# Substitutions in a minibinder against a PepSY domain-containing protein

An isoleucine on a β-strand marked the binding site on the target, a PepSY domain-containing protein from Microbacteriaceae. Its backbone paired with strand 3 of a 92-residue minibinder, while the binder's helix 2 packed against it. All structures and binding effects described here were computed predictions, not experimental measurements.

Target sequence: MTPREAVATAQESHPGDLQSLELTTTRSGVVYRVELATAENEADVVVDATDGVLLDSRIERSDSFDPADPAISLSDVIDAQDAMQSANTIIDGPVESWTLTHSDGRLVYQVDFEGKDREIDVDAFTGDVVEIDD

Starting binder: SEEERREFEEKIRAASARLVERVRDLKPGESAEEEVVFRDGSTVTLRVERNGNTATAEIRPGPRLPAFVPTSEVMRLLYELFERLNAVLAAQ

Structure prediction before any mutation:
């Protein structure tokens, strides 16, 4: 299933703007984690990336008065495959997960590698590797 | 089947009602769960955690996921639980 399909699945029941999207490898397989938000609520939805079956979902009130980061539009960002290729120019090896999210006001793919303790941020619009500050 | 979907909805709503009755008795930070078992042996766990005057609601299918229920229906029932929990707490 594609990133767009995962977000659409989550939005069927949870109105809200996309706040983050993660693809990660687990012992049970590959999953998408979708975070949606409205002014008052946050929802998390976890689905199996192969067949879209629901694995977990939760809803809570937002406690923050800080404004949420802008909603993510998947039509505006580079494909996750291109982001992983950019991160691979810095770290060689298989990707364990990626997360599309805002970091310090910038929309990035945060890419984690199997067996490594270092995360590579890739600008979600340009594909440029963002300076690593861990 | 229609019968399986009706069973799913009835059992989830019954477990939700029990959780709604309990939420006032939870201290902040406490949680309660209801495991729902269907006739085919599959399970779904509903969980509520009280966060001050609001509650978090969670639904997690068991290791044997019932294939007969669409994700959208599961999420709708979770949203119903969430709203009922928080309406009860807001009335305090």
């Amino acid at each position: 299933m594609t990133p767009r399909e995962a977000v659409a699945t989550a939005q069927e029941s949870h109105p809200g703007d996309l706040q983050s999207l993660e693809l990660t490898t687990t012992r049970s397989g590959v999953v998408y984690r979708v975070e949606l938000a409205t002014a008052e609520n946050e929802a998390d939805v976890v689905v199996d990336a192969t067949d879209g079956v629901l694995l977990d979902s939760r809803i809570e009130r937002s406690d923050s008065f800080d404004p949420a980061d802008p909603a993510i539009s998947l039509s505006d960002v580079i494909d996750a495959q291109d982001a992983m290729q950019s991160a691979n120019t810095i770290i060689d090896g298989p990707v364990e997960s990626w997360t599309l999210t805002h970091s310090d006001g910038r929309l990035v793919y945060q890419v984690d590698f199997e067996g490594k303790d270092r995360e590579i941020d890739v600008d979600a619009f340009t594909g440029d590797v963002v300076e690593i500050d861990d | 089947s229609e019968e399986e979907r009706r069973e799913f909805e009835e059992k989830i709503r019954a477990a939700s009602a029990r959780l709604v009755e309990r939420v006032r008795d939870l201290k902040p930070g406490e949680s309660a769960e209801e495991e729902v078992v269907f006739r085919d042996g599959s399970t779904v766990t509903l969980r509520v955690e009280r966060n001050g005057n609001t509650a978090t609601a969670e639904i997690r299918p068991g290791p044997r996921l019932p294939a007969f229920v669409p994700t959208s229906e599961v999420m709708r029932l979770l949203y119903e639980l969430f709203e009922r929990l928080n309406a009860v707490l807001a009335a305090q």

## Thr56Ala

Binder Thr56, on strand 3, touched and hydrogen-bonded to target Glu60. With alanine there, the modelled interaction got stronger, and this variant became the working design. Ala56 still touched Glu60, and binder Glu49 gained a salt bridge to target Arg58. The smaller side chain may have let neighboring charges pair more easily.

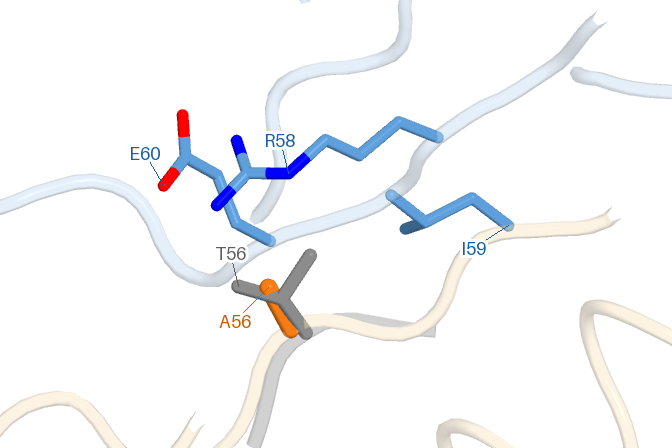
Thr56Ala beside target Arg58, Ile59 and Glu60, with the old side chain gray, the new one orange and target residues blue. Each close-up shows one of several predicted models, with close polar atoms joined by dashes; only those that persist from model to model count as bonds in the text.

## Tyr79Arg

Binder Tyr79, on helix 2, rested against target Ile59. Arginine left computed binding about level and was not kept. It reached target Pro15 and hydrogen-bonded to the Ser13 backbone, but left Ile59, while binder Met75 lost target Leu54. These gains and losses may have cancelled.

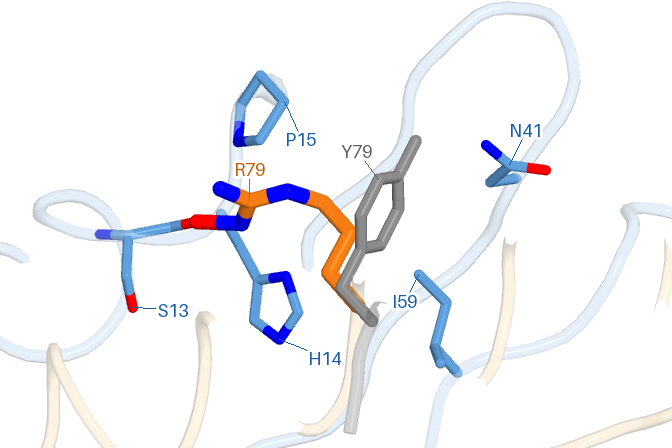
Tyr79Arg among target Ser13, His14, Pro15 and Ile59.

## Glu58Phe

Binder Glu58, on strand 3, touched target Arg58 and the negatively charged Asp56. Phenylalanine was disfavored by the calculation. The ring retained only Arg58, and the binder also lost its Glu49 salt bridge and the contacts of Arg60 and Pro61. Disruption along the strand probably outweighed any relief from charge repulsion.

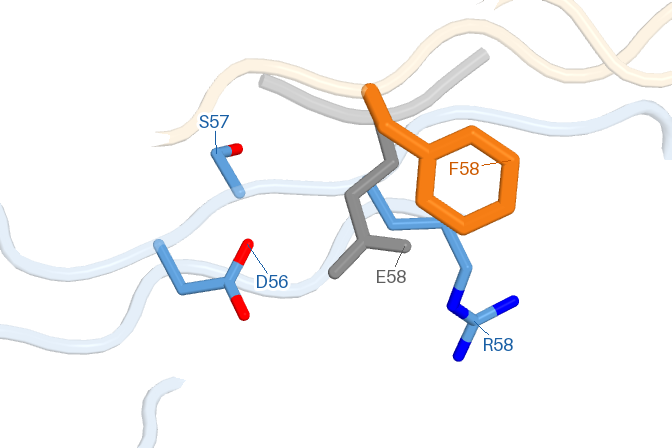
Glu58Phe opposite target Asp56, Ser57 and Arg58.

## Phe82Pro

Binder Phe82, on helix 2, lay against target Asn41, Ile59, Glu60 and Arg61. Computed binding fell sharply with proline, and the binder could not be placed reliably. The substitution removed a broad packing surface and probably distorted the helix too.

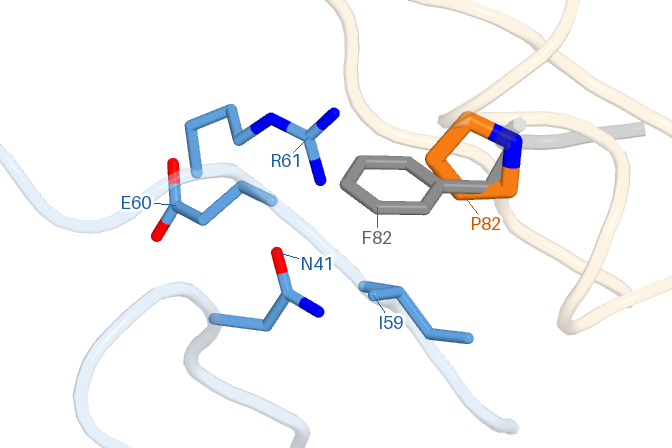
Phe82Pro, overlaid on the earlier design's pose, with target Asn41, Ile59, Glu60 and Arg61.

## Met75Leu

On helix 2, binder Met75 contacted target Ser13, His14, Leu54 and Ser57. Leucine made little difference to the modelled interaction, so methionine stayed. Leu75 exchanged the two serines for target Val45, and binder Arg60 formed a salt bridge with target Asp56. This patch appeared to accept either hydrophobic shape.

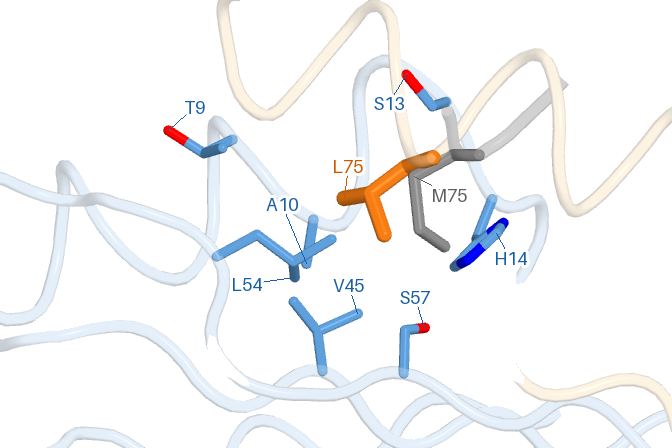
Met75Leu amid target Ser13, His14, Val45, Leu54 and Ser57.

## Leu65Val

Binder loop residue Leu65 only grazed target Val53 and Leu54. Shortening it to valine was computed to be roughly neutral and was not carried forward. Val65 settled against Val53, a small gain perhaps offset by binder Met75 losing Leu54.

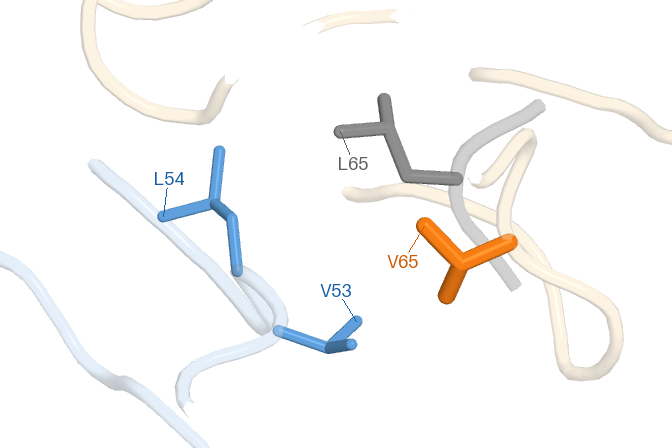
Leu65Val near target Val53 and Leu54.

## Glu58Lys

This substitution reversed the charge of binder Glu58, next to target Asp56 and Arg58. Computed binding went down. Lysine formed no salt bridge with Asp56 and touched only the positive Arg58, while binder Arg60 lost its Asp56 contact. Together with the phenylalanine result, this suggested that glutamate suited a position facing Arg58 despite the acid nearby.

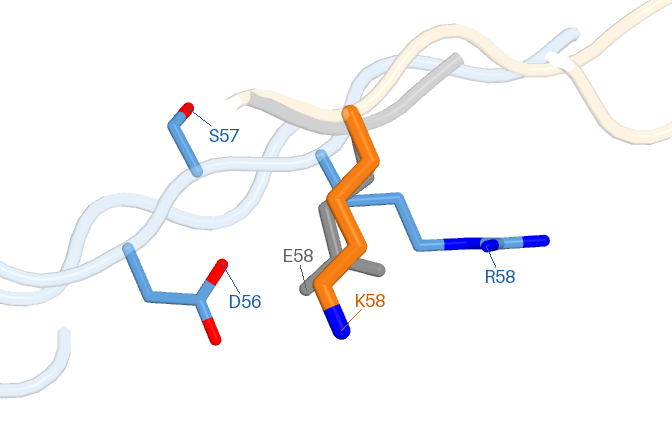
Glu58Lys opposite target Asp56, Ser57 and Arg58.

## Phe82Lys

Lysine replaced binder Phe82, the ring covering target Asn41 and Ile59 through Arg61. The modelled interaction became far weaker, with no dependable placement of the binder. Because lysine is well tolerated in helices, loss of aromatic packing was the likelier common explanation for this result and the proline one.

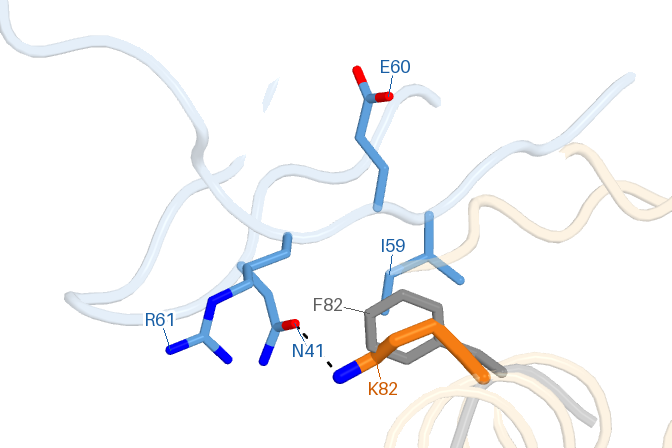
Phe82Lys with target Asn41, Ile59, Glu60 and Arg61.

## Ile59Lys/Asn86Tyr

The binder's own Ile59, on strand 3, paired backbones with target Ser57, while its Asn86, on helix 2, scarcely reached target Arg61. The calculation strongly disfavored the double substitution. Lys59 kept the pairing and added a hydrogen bond to the target Leu55 backbone, and Tyr86 leaned on Arg61. These contacts did not explain the drop. Burying a charge between strand and helix may have been costly, but neither substitution was tested alone.

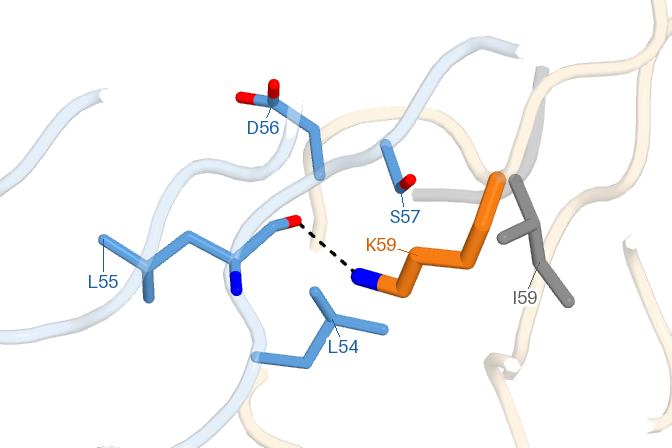
Binder Ile59Lys alongside target Leu54, Leu55, Asp56 and Ser57.

## Arg60Phe/Leu65Arg

Binder Arg60, on strand 3, touched target Asp56, and binder Leu65 lay at the fringe of target Val53 and Leu54. Computed binding hardly moved when both were replaced, and the working design stood. Phe60 retained Asp56, while Arg65 lay against target Val53 and Leu55. A positive charge at position 60 seemed dispensable, although opposing effects could have been hidden in the pair.

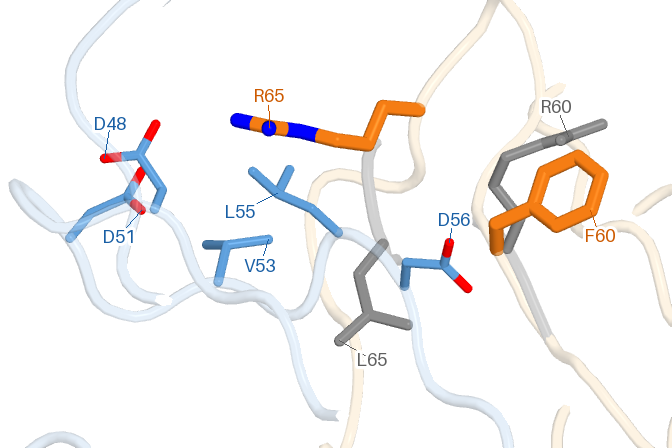
Arg60Phe/Leu65Arg near target Val53, Leu55 and Asp56, with the old binder overlaid on the new pose.

## Ala56Tyr/Glu83Phe

Binder Ala56 touched target Glu60, and binder Glu83, on helix 2, made a salt bridge with target Arg61. Making both aromatic was computed to be highly unfavorable. No trustworthy arrangement of the complex emerged. Crowding at position 56, loss of the charge pair, or both could have been responsible.

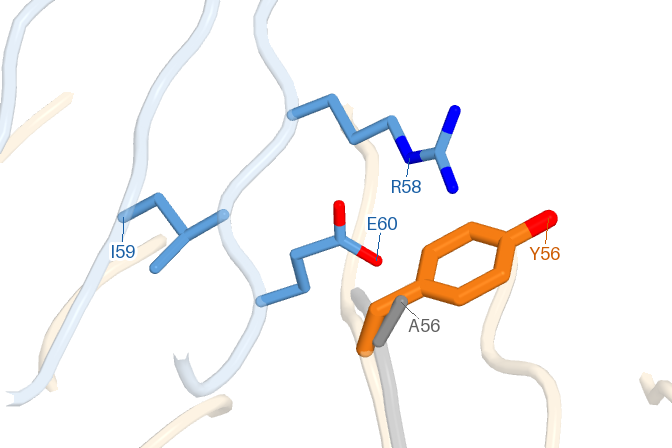
Ala56Tyr beside target Arg58, Ile59 and Glu60.

## Pro61Ile/Phe82Tyr

Binder Pro61, on strand 3, contacted target Leu55, while binder Phe82 occupied the patch around target Ile59. The modelled interaction of this variant was essentially unchanged, and neither substitution was retained. Ile61 kept the Leu55 contact and added a backbone hydrogen bond to it, plausibly through the amide hydrogen that proline lacks. Tyr82 preserved most of the ring packing and hydrogen-bonded to target Asn41 and the Arg61 backbone, consistent with a preference for an aromatic residue here.

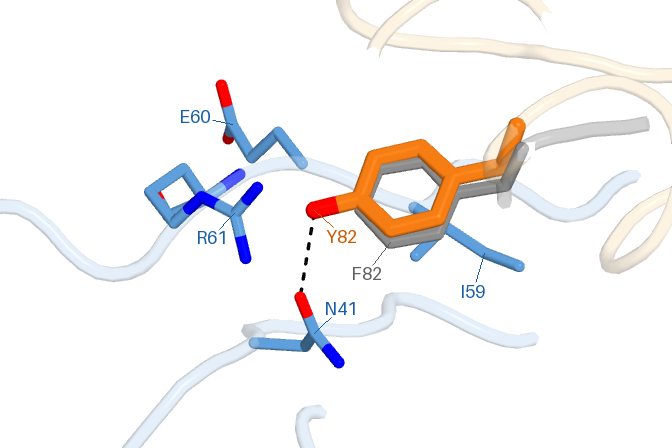
Phe82Tyr with target Asn41, Ile59, Glu60 and Arg61.

## Ala57Tyr

Binder Ala57, on strand 3, shared a backbone hydrogen bond with target Ile59. Tyrosine lowered computed binding. That bond survived and polar contacts appeared elsewhere, so the contacts offered no clear cause. The large ring may have fitted poorly where the strands met.

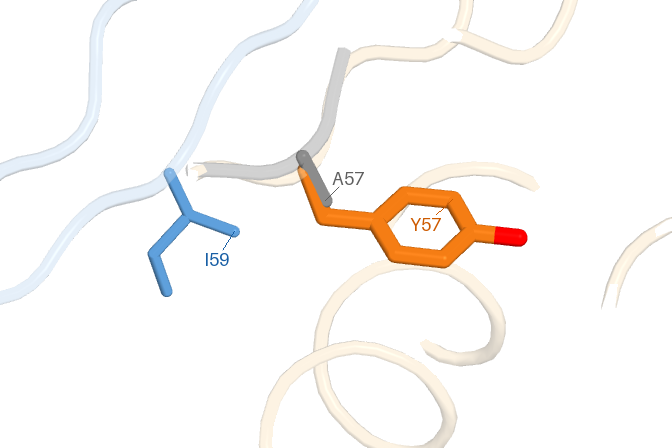
Ala57Tyr next to target Ile59.

## Asn51Leu/Pro61Met

Binder loop residue Asn51 only brushed target Arg58 and Glu60, and binder Pro61 sat against target Leu55. The calculation favored this variant, which became the working design. Leu51 packed against Glu60, and Met61 both touched Leu55 and paired with its backbone. Elsewhere, binder Tyr79 gained a hydrogen bond to target His14, and Arg60 lost target Asp56. Longer strand pairing and added packing may both have helped, although the same backbone bond had brought no net gain in the Ile61 variant.

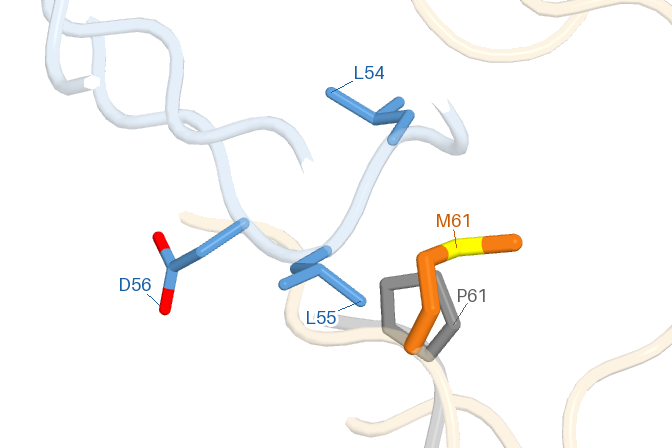
Pro61Met alongside target Leu54, Leu55 and Asp56.

## Ala57Pro/Met61Ser

Binder Ala57 and Met61 paired with target Ile59 and Leu55, respectively, and Met61 also packed against its partner. With proline and serine, the modelled interaction got weaker. Both positions still made backbone bonds, and Ser61 added a hydrogen bond to the target Leu54 backbone, but its packing against Leu55 and the binder's Glu83 salt bridge were gone. Lost hydrophobic contact or strain from proline could have accounted for the decline.

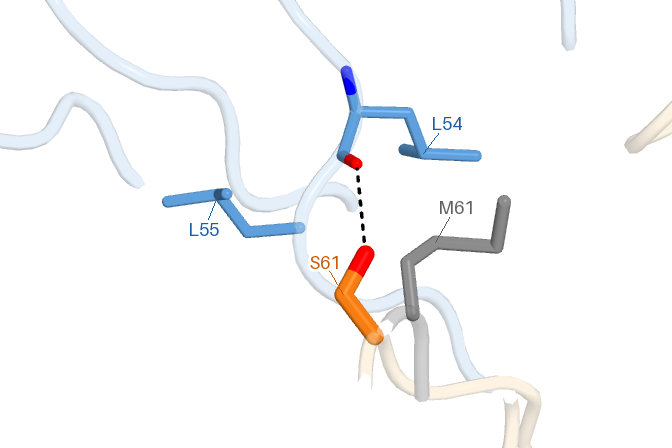
Met61Ser near target Leu54 and Leu55.

## Tyr79Arg with Leu51 and Met61 present

Binder Tyr79 now touched target Ile59 and His14, hydrogen-bonding to the latter. This time computed binding went up with arginine, and the substitution was kept. Arg79 again reached target Pro15 and the Ser13 backbone, but it also preserved the tyrosine's contacts. The intervening substitutions may have shifted the helix enough for this long hydrogen-bond donor to add partners without giving any up.

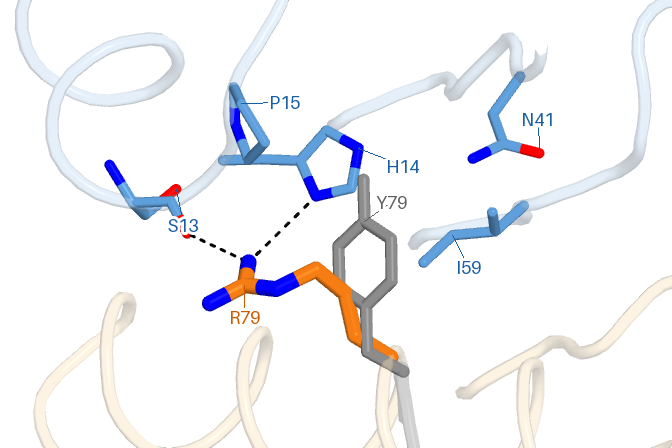
Tyr79Arg among target Ser13, His14, Pro15, Asn41 and Ile59.

## Asn51Leu/Thr56Ala/Pro61Met/Tyr79Arg

The best design overall carried these four substitutions. Its computed binding was far stronger than that of the starting binder, and its interface was predicted with confidence.

Final binder: SEEERREFEEKIRAASARLVERVRDLKPGESAEEEVVFRDGSTVTLRVERLGNTAAAEIRMGPRLPAFVPTSEVMRLLRELFERLNAVLAAQ

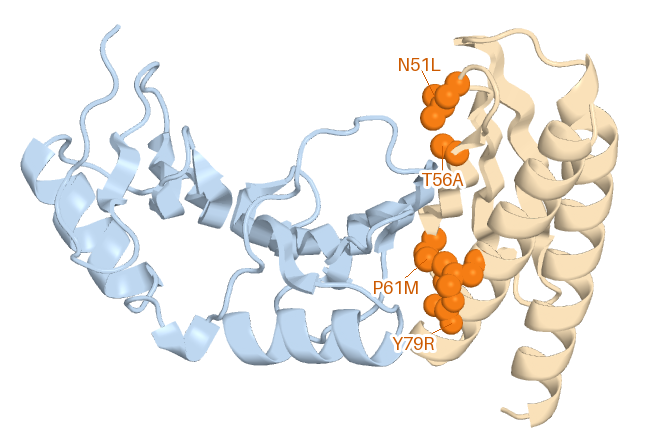
The final complex, with the target pale blue, the binder pale orange and the substituted side chains as orange spheres.

The predictions favored a binder that paired its backbone at positions 57, 59 and 61 with target Ile59, Ser57 and Leu55. The preferred strand had small residues at 56 and 57, hydrophobic ones at 59 and 61, and a leucine nearby at 51, although the evidence for 51, 59 and 61 came only from paired substitutions. Binder glutamates at 49 and 58 met target Arg58, and another at 83 met target Arg61.

On the binder helix, the calculations favored an aromatic ring at 82, hydrophobic packing at 75 and, in the final context, arginine at 79 reaching target Ser13 through Pro15. Binder positions 60 and 65 appeared tolerant. The predictions argued against replacing the ring at 82 with proline or lysine, removing the acid at 58, or placing a bulky residue at 57. With less certainty, they also disfavored bulk at 56, proline at 57, a charge at 59, serine at 61 and loss of the acid at 83.